# Swapping side chains on a minibinder for a UbiD family decarboxylase

The starting design is a helical, 64-residue minibinder that sits against a UbiD family decarboxylase from Bdellovibrionota, possibly a single domain of that protein. All structures and binding outcomes here are computed predictions, not measurements.

Target: MKIKLKTCTEEELWKYVAVHLKEKGIDTILVGGAVVAIYTKGLYRSGDLDFVRASMFTEGLEEAMNEIGFMKFDARRYAHPECKHLLIEFPGGPPLGIGEDYLIKPQEVKIGKTIIKIFSPTDCVKDRLASYIYFKSMEGLNQAVLVAQEQDVNFASIKKWCEGENALWAFEDLVEKLKKN

Starting binder: DPRERLRRVFRYFARRFGDYPVDIDAMVDRLSIEELKEIMWELFKKYGVMTREEFEELFADIVQ

Predicted structure:
Amino acid sequence: MKIKLKTCTEEELWKYVAVHLKEKGIDTILVGGAVVAIYTKGLYRSGDLDFVRASMFTEGLEEAMNEIGFMKFDARRYAHPECKHLLIEFPGGPPLGIGEDYLIKPQEVKIGKTIIKIFSPTDCVKDRLASYIYFKSMEGLNQAVLVAQEQDVNFASIKKWCEGENALWAFEDLVEKLKKN
Amino acid sequence: DPRERLRRVFRYFARRFGDYPVDIDAMVDRLSIEELKEIMWELFKKYGVMTREEFEELFADIVQ
């Protein structure tokens, strides 16, 4: 797979990195702000890609990243000298979760013979709302609104999730902002 | 419930940053609300999550 690292989008870098890691036996799921960038077709731009590892076994991650020129510069993050606009981060391992919900079924995308994984639009909205709920990030709420405007999302599922997070107010704020936009 | 809210924030932080004691429940069950808030602040400070002023506002409604 060829990539222009100096100018690549979040989606291009996701596919490049995720396919490479999967071929090395490292299964990942794209989460966080880069998913917003993908689902809003670049109306939002993320500064990094967050990969959750799907397996407890992640031996060889650093070697696999070094093979494509990404060098670790702290406990979680990798950079490439030719890709100054995007960082790659591996925040946590399994279990995959959004707030208190650990029963997450990521979307699968087939690239050639390789299957890579990303949050669905509905789970992306929940993920951004989790940042709003637990860190009171207004950016998280605004990103959730933007995804919900650009994608078909399951509002009943989002509401039920917010209720389980004891945060129905966050769902109400989402709906209110959608009405005013 | 302030203790349960703190528990959920610790779990969210741990999953997002991966740098955290493995037994959040034991810590949350053992320590006072004030101790838990200070531990959370030290973690938020370490990762640059927010300023001290923002942190105090975030948890201003938690009763000790």
């Amino acid at each position: 797979m060829k990539i222009k690292l100096k100018t690549c989008t979040e989606e291009e870098l996701w596919k490049y990195v995720a396919v490479h890691l999967k071929e090395k036996g490292i299964d990942t799921i794209l989460v966080g702000g880069a998913v917003v960038a993908i689902y809003t077709k670049g109306l939002y731009r993320s500064g990094d890609l967050d990969f959750v590892r799907a397996s407890m076994f992640t031996e060889g991650l650093e070697e696999a990243m070094n093979e494509i020129g990404f060098m670790k510069f702290d406990a979680r993050r990798y950079a490439h000298p030719e890709c100054k606009h995007l960082l790659i981060e591996f925040p946590g391992g399994p279990p995959l979760g959004i707030g208190e919900d650990y029963l997450i079924k990521p979307q699968e995308v087939k690239i050639g013979k390789t299957i890579i994984k990303i949050f669905s639009p509905t789970d992306c909205v929940k993920d951004r709302l989790a940042s709003y709920i637990y860190f009171k990030s207004m950016e998280g709420l605004n990103q959730a609104v933007l995804v919900a405007q650009e994608q078909d999302v399951n509002f009943a599922s989002i509401k039920k999730w917010c209720e389980g997070e004891n945060a129905l107010w966050a769902f109400e704020d989402l709906v209110e902002k959608l009405k005013k936009n | 419930d302030p203790r349960e809210r703190l528990r959920r924030v610790f779990r969210y932080f741990a999953r997002r940053f991966g740098d955290y004691p493995v037994d959040i429940d034991a810590m949350v069950d053992r320590l006072s609300i004030e101790e838990l808030k200070e531990i959370m602040w030290e973690l938020f400070k370490k990762y640059g999550v927010m300023t001290r002023e923002e942190f105090e506002e975030l948890f201003a409604d938690i009763v000790q």

The binder's helix 1 supplies most of the interface. Arg8 lies against target Glu100, Tyr134 and Glu165 and hydrogen-bonds to the backbone of target Gly164 and Glu165. Arg11 forms a salt bridge with target Glu100. Tyr12 rests on target Ala130, Ser131, Tyr134 and Phe135, while Arg15 hydrogen-bonds to target Tyr102 and the backbone of target Gly99. The binder's Phe17, Phe44 and Val49 gather around target Phe135, and its Leu58 and Arg5 lie near target Lys136.

Each mutant is built on and compared with the incumbent, the best design so far. Residues belong to the binder unless labelled as the target's.

## Isoleucine in place of Val9

Q: What does this swap mean for binding?

A: Predicted binding is essentially unaltered, so the starting design stays. Val9, on helix 1, grazes target Tyr134 and Phe135, and the slightly larger isoleucine grazes only the tyrosine.

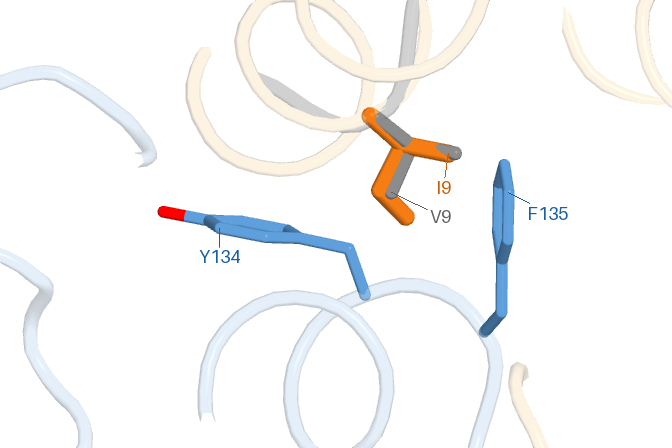
Isoleucine in place of Val9 beside target Tyr134 and Phe135, with the old side chain gray, the new one orange and target residues blue. Each close-up shows one of several predicted models, with close polar atoms joined by dashes; only those that persist from model to model count as bonds in the text.

## Glutamate in place of Arg15, histidine in place of Arg16

Q: How would a binder carrying both fare against the incumbent?

A: Likely far worse, and the pair is dropped. Arg15 hydrogen-bonds to the target and Arg16 only brushes it, but the mutant cannot be placed reliably, so its contacts are unknown. Reversing the charge at 15 is a plausible cause, though the swaps are not separated.

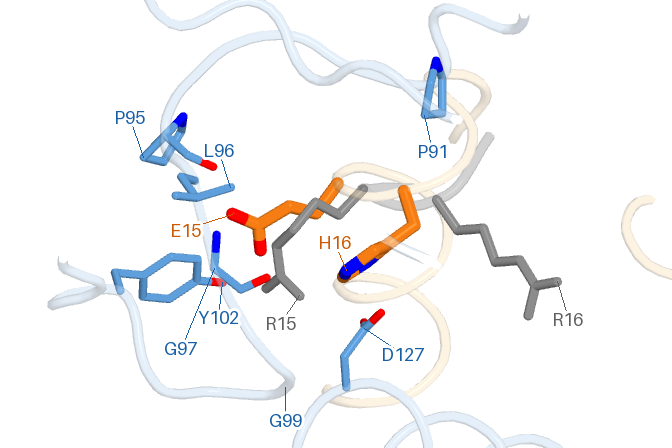
Glutamate and histidine in place of Arg15 and Arg16, laid onto the earlier pose near target Pro91, Gly97, Gly99 and Tyr102.

## Lysine in place of Arg7, serine in place of Thr51

Q: Do these swaps strengthen or weaken the complex?

A: They are predicted to strengthen it, and the mutant becomes the incumbent. Neither position 7 on helix 1 nor position 51 in a loop holds a lasting target contact, before or after. Leu58 newly reaches target Phe135, so the benefit may be indirect.

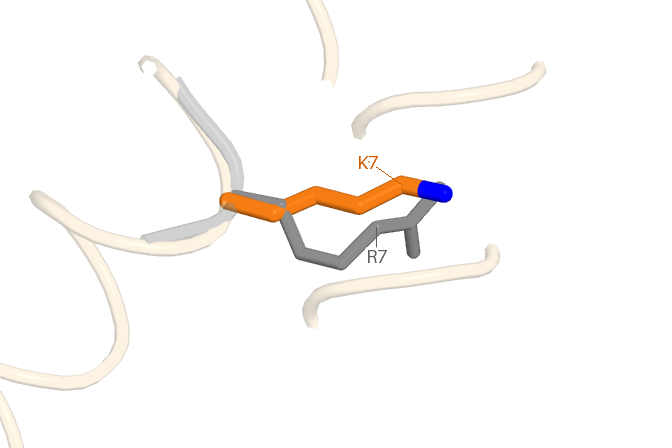
Lysine in place of Arg7, with no target residue close enough to draw.

## Lysine in place of Arg8, methionine in place of Arg15

Q: What is the consequence for binding?

A: Predicted binding falls sharply, and both are discarded. Lys8 still lies against target Glu100 and Tyr134 but loses arginine's backbone hydrogen bonds. Met15 only skims the loop that Arg15 bonds to. Arginine's broad, hydrogen-donating tip probably matters at one or both sites.

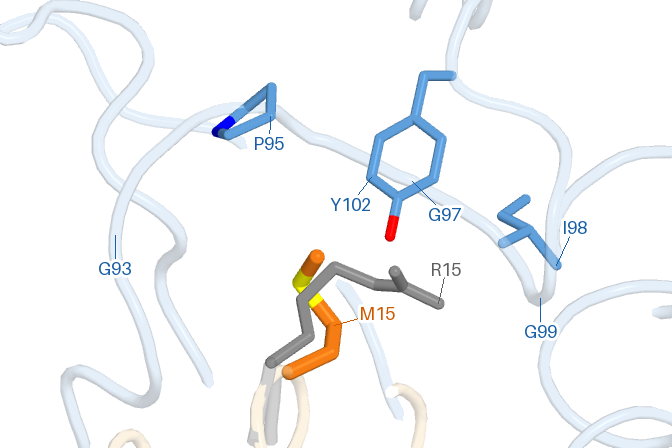
Methionine in place of Arg15 beside target Gly97, Gly99 and Tyr102.

## Aspartate in place of Glu42

Q: How would this mutant compare with the incumbent?

A: Likely on par, so it is not kept. The swap shortens a helix 3 side chain and preserves its charge, and neither version engages the target.

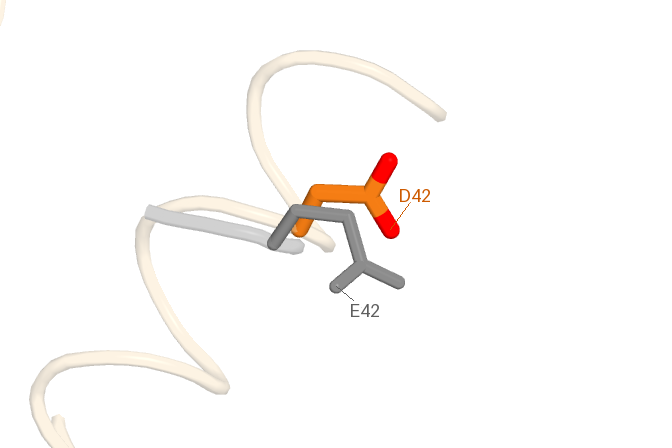
Aspartate in place of Glu42, with no target residue within drawing range.

## Tyrosine in place of Phe17

Q: Does this swap tighten or loosen the complex?

A: It tightens the modelled complex, and Tyr17 joins the incumbent. The ring stays against target Phe135, and the residue's backbone now hydrogen-bonds to target Arg76. Asp61 gains a salt bridge to target Lys136, while Arg5 no longer sits near that like charge, although Arg8 loses its packing against target Glu165. A subtle reseating may explain the gain.

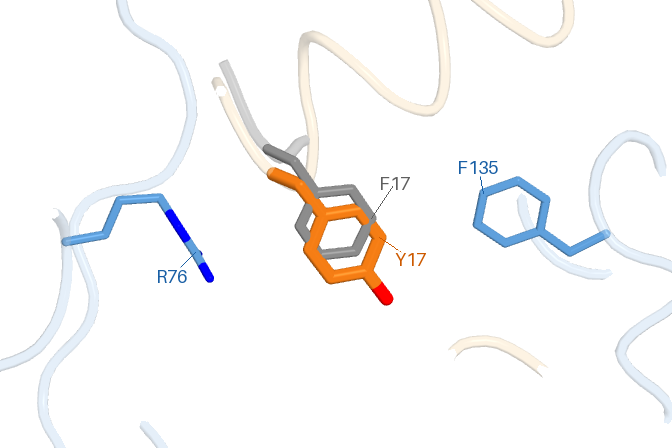
Tyrosine in place of Phe17 with target Arg76 and Phe135.

## Tryptophan in place of Phe13, valine in place of Phe44

Q: What happens to binding with this pair?

A: Predicted binding is greatly reduced, and the incumbent stands. Both phenylalanines touch target Phe135. Trp13 still does, but the short Val44 on helix 3 does not. Tyr12 also lets go of target Ser131, and Tyr17 of target Arg76. Crowding at 13, a gap at 44, or both could be responsible.

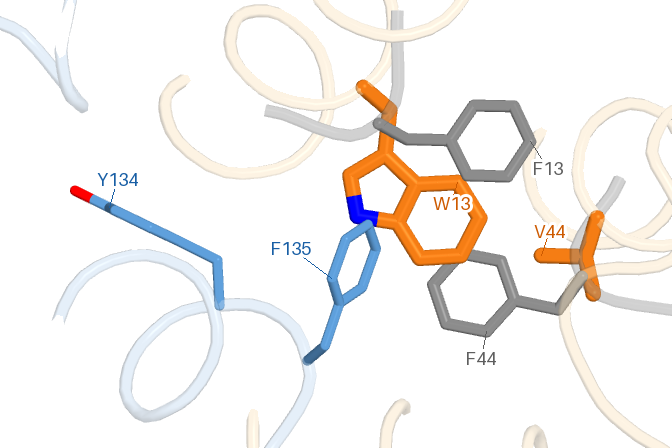
Tryptophan and valine in place of Phe13 and Phe44 near target Tyr134 and Phe135.

## Isoleucine in place of Val9, histidine in place of Tyr47

Q: How would a binder with both swaps fare?

A: Likely level with the incumbent, which stays. Ile9 now rests more fully against target Tyr134, while His47 on helix 3 only grazes target Arg76, where tyrosine lay against it. The effects may be small or may cancel.

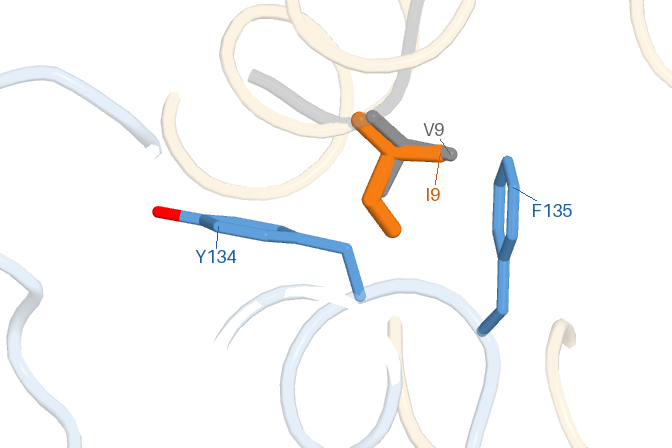
Isoleucine in place of Val9 next to target Tyr134 and Phe135.

## Phenylalanine in place of Arg8

Q: Does this swap strengthen or weaken the complex?

A: It is predicted to weaken it greatly and is rejected. The ring finds target Ile98, Gly99, Ala130 and Tyr134 but cannot reproduce arginine's hydrogen bonds to the target backbone. The binder settles differently, gaining some contacts but losing the salt bridge from Arg11 to target Glu100. Hydrophobic contact seems a poor substitute for this polar anchor.

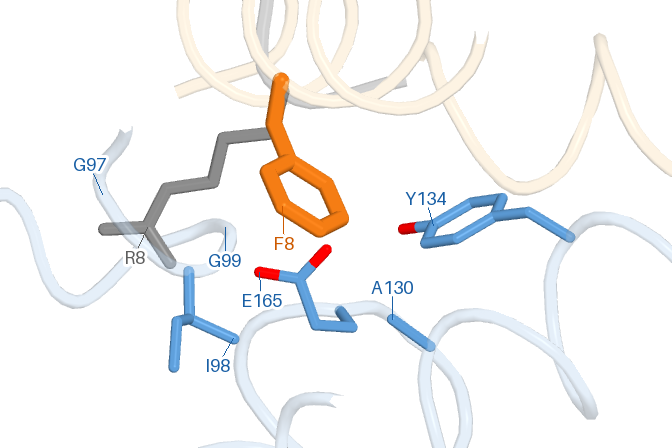
Phenylalanine in place of Arg8 near target Ile98, Ala130, Tyr134 and Glu165, with the old binder laid onto the new pose.

## Leucine in place of Phe13, isoleucine in place of Leu58

Q: What do these swaps mean for binding?

A: Expected binding drops steeply, so neither is kept. Leu13 still meets target Phe135, but Ile58 on helix 4 loses it and keeps only target Lys136. Met50 also loses target Phe135, and Arg5 again nears target Lys136. The hydrophobic cradle around that phenylalanine appears sensitive to shape.

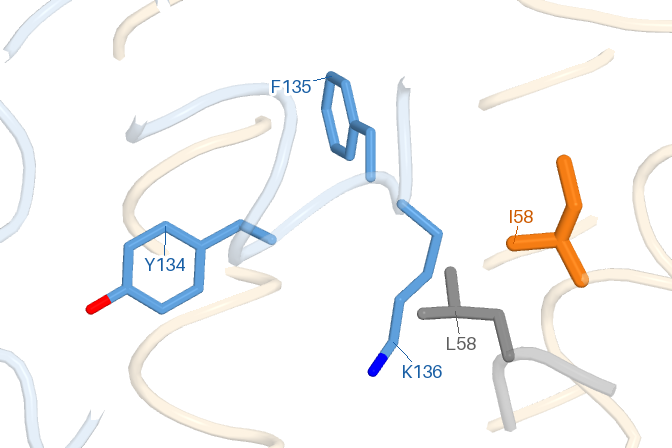
Isoleucine in place of Leu58 near target Tyr134, Phe135 and Lys136.

## Methionine in place of Tyr17, isoleucine in place of Phe44

Q: How would this mutant do against the incumbent?

A: Likely far worse, and it is set aside. Both rings lie against target Phe135, and neither replacement does. The hydrogen bonds from position 17 to target Arg76 and from Tyr12 to target Ser131 also vanish. Opening the cradle is a likely cause, though neither swap can be blamed alone.

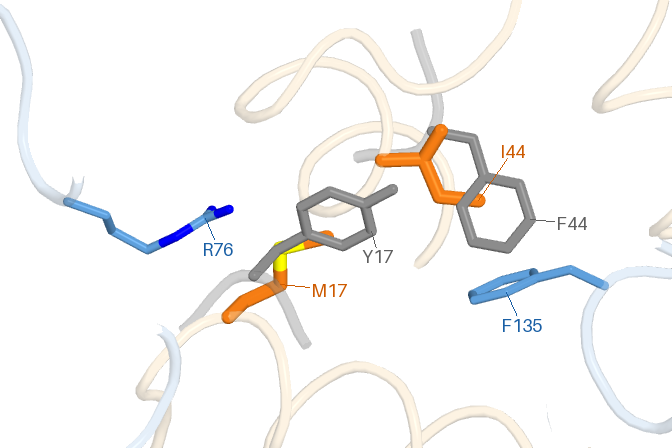
Methionine and isoleucine in place of Tyr17 and Phe44 with target Arg76 and Phe135.

## Threonine in place of Tyr47, tryptophan in place of Phe59

Q: Is the complex stronger or weaker with these swaps?

A: Neither, by prediction, so the incumbent remains. Threonine gives up tyrosine's contact with target Arg76, and position 59 on helix 4 stays clear of the target. The tyrosine's contact appears dispensable.

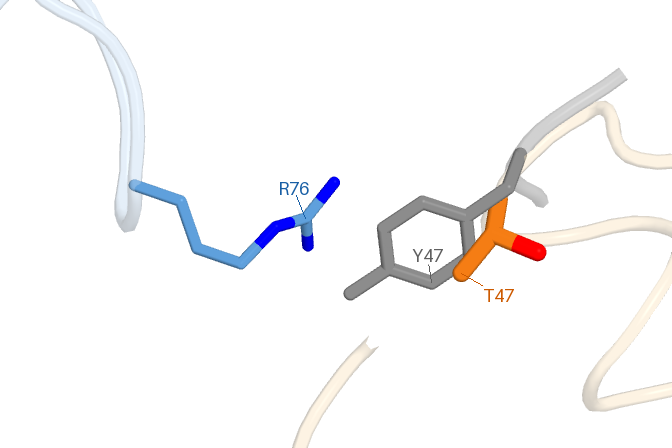
Threonine in place of Tyr47 near target Arg76.

## Methionine in place of Phe44

Q: How does binding respond?

A: Predicted binding is about the same, and Phe44 stays. Long, flexible methionine still reaches target Phe135, which valine and isoleucine did not in their paired mutants. Reach may matter more here than aromaticity.

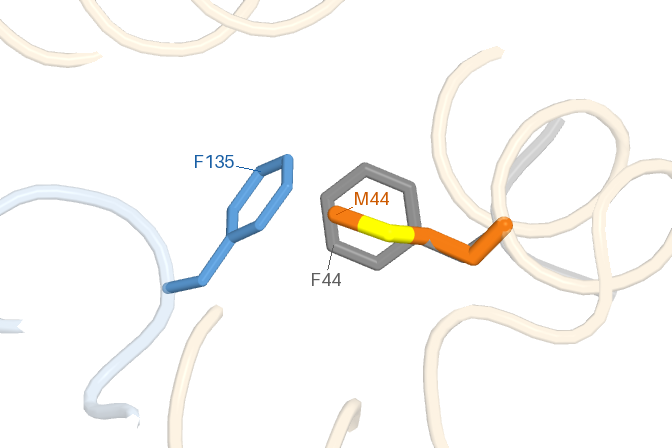
Methionine in place of Phe44 beside target Phe135.

## Glutamine in place of Arg16, alanine in place of Asp61

Q: How would a binder carrying these compare?

A: Likely on par with the incumbent, which is retained. Arg16 and Gln16 both merely brush the target around its Arg76, Pro91 and Gly92. Ala61 on helix 4 forfeits the salt bridge to target Lys136, suggesting that this bridge contributes little.

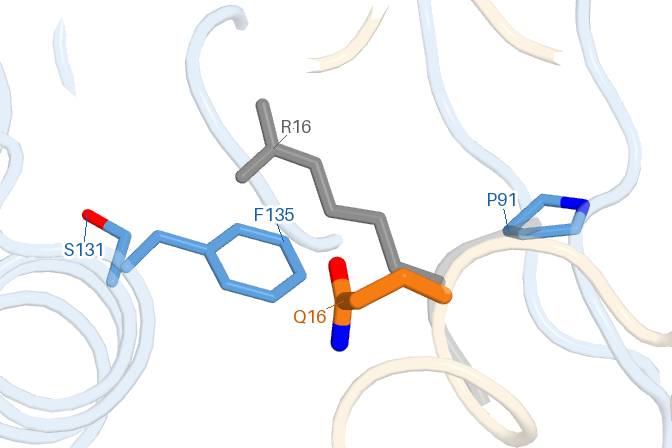
Glutamine in place of Arg16 near target Pro91, Ser131 and Phe135.

## Leucine in place of Arg8

Q: Does this swap firm up or loosen the complex?

A: It greatly loosens the modelled complex, so Arg8 stays. Leucine just grazes target Tyr134, losing target Glu100 and the bonds to target Gly164 and Glu165. Tyr17 also loses its bond to target Arg76. As with lysine and phenylalanine, the missing backbone hydrogen bonds are the likely common thread.

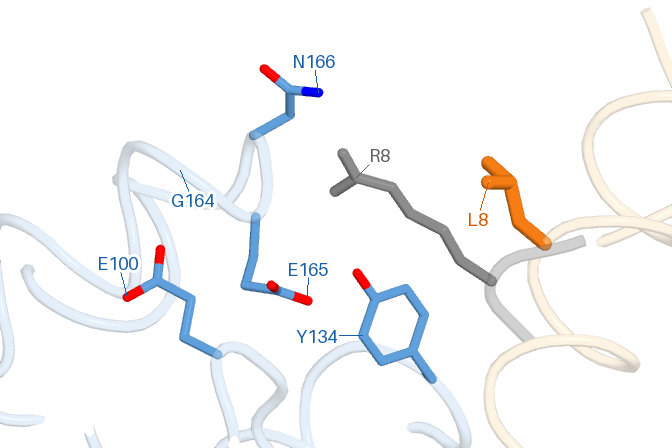
Leucine in place of Arg8 among target Glu100, Tyr134, Gly164 and Glu165.

## Lysine in place of Val9

Q: What is the effect on binding?

A: Predicted binding is much reduced, and the swap is dropped. Where valine made only light contact, lysine lies against target Tyr134 and hydrogen-bonds to its backbone. These added contacts do not explain the loss. Since isoleucine is tolerated, the cost may come from placing a charge beside an aromatic patch.

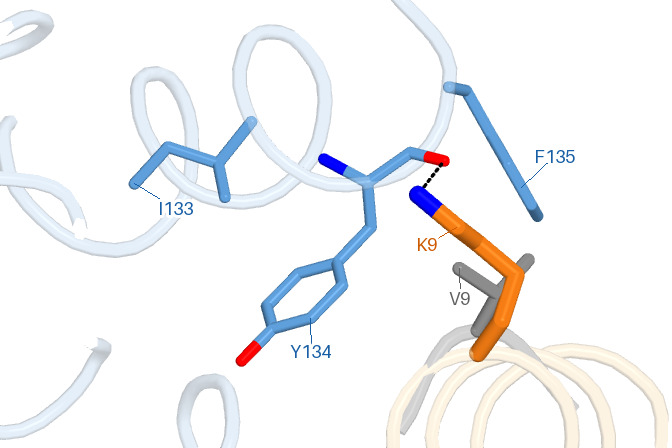
Lysine in place of Val9 near target Ile133, Tyr134 and Phe135.

## Histidine in place of Tyr47, aspartate in place of Glu57

Q: How would this pair fare against the incumbent?

A: Likely better, and both are carried forward. His47 hydrogen-bonds to target Arg76, where tyrosine simply lay against it. On helix 4, Asp57 forms a salt bridge with target Lys136, which glutamate only brushed. His47 brought no gain alongside Ile9, so Asp57 or the combination may be responsible, but neither is tested alone.

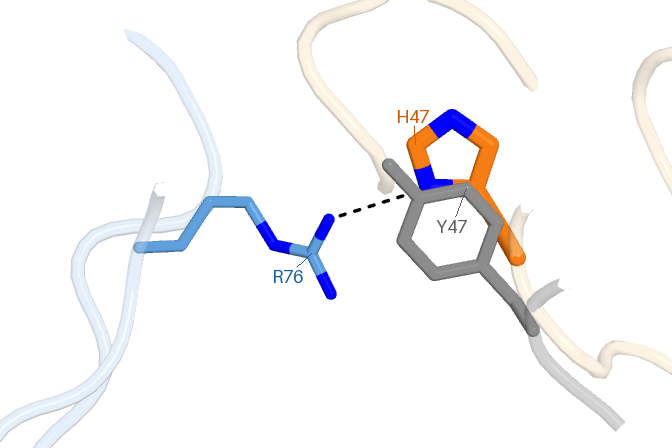
Histidine in place of Tyr47 beside target Arg76.

## The best design

This last mutant is the overall best, carrying Lys7, Tyr17, His47, Ser51 and Asp57. It is predicted to bind far better than the starting design, with a confidently modelled interface.

Final binder: DPRERLKRVFRYFARRYGDYPVDIDAMVDRLSIEELKEIMWELFKKHGVMSREEFEDLFADIVQ

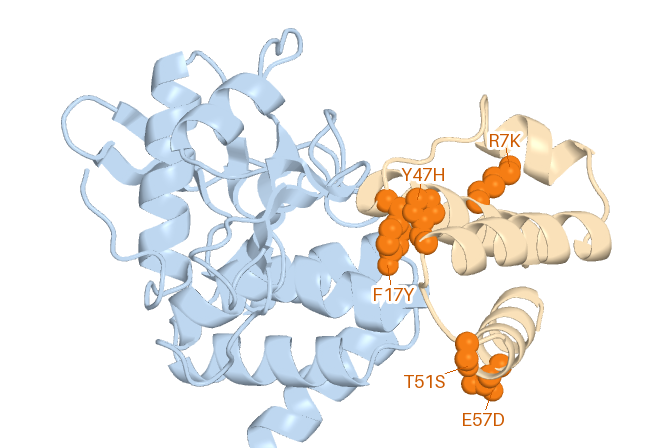
The whole final complex, with the target pale blue, the binder pale orange and side chains that differ from the start as orange spheres.

## What this target wants

The predictions favor a helix 1 that presents arginine at 8, to hydrogen-bond with the backbone of target Gly164 and Glu165, and probably at 15, to meet target Gly99 and Tyr102. Arg11 pairs with target Glu100 and Tyr12 spans the target's 130–135 stretch, though neither is varied here.

They also favor a close-fitting hydrophobic cradle for target Phe135, made of Tyr12, Phe13, Tyr17, Phe44, Val49, Met50 and Leu58. Tyrosine is preferred to phenylalanine at 17, and methionine can serve at 44. At the rim, His47 facing target Arg76 and Asp57 facing target Lys136 are favored together.

The predictions argue against replacing Arg8 or putting lysine at 9. With less certainty, because those swaps come in pairs, they also disfavor replacing Arg15, resizing Phe13, and using methionine at 17 or β-branched residues at 44 or 58.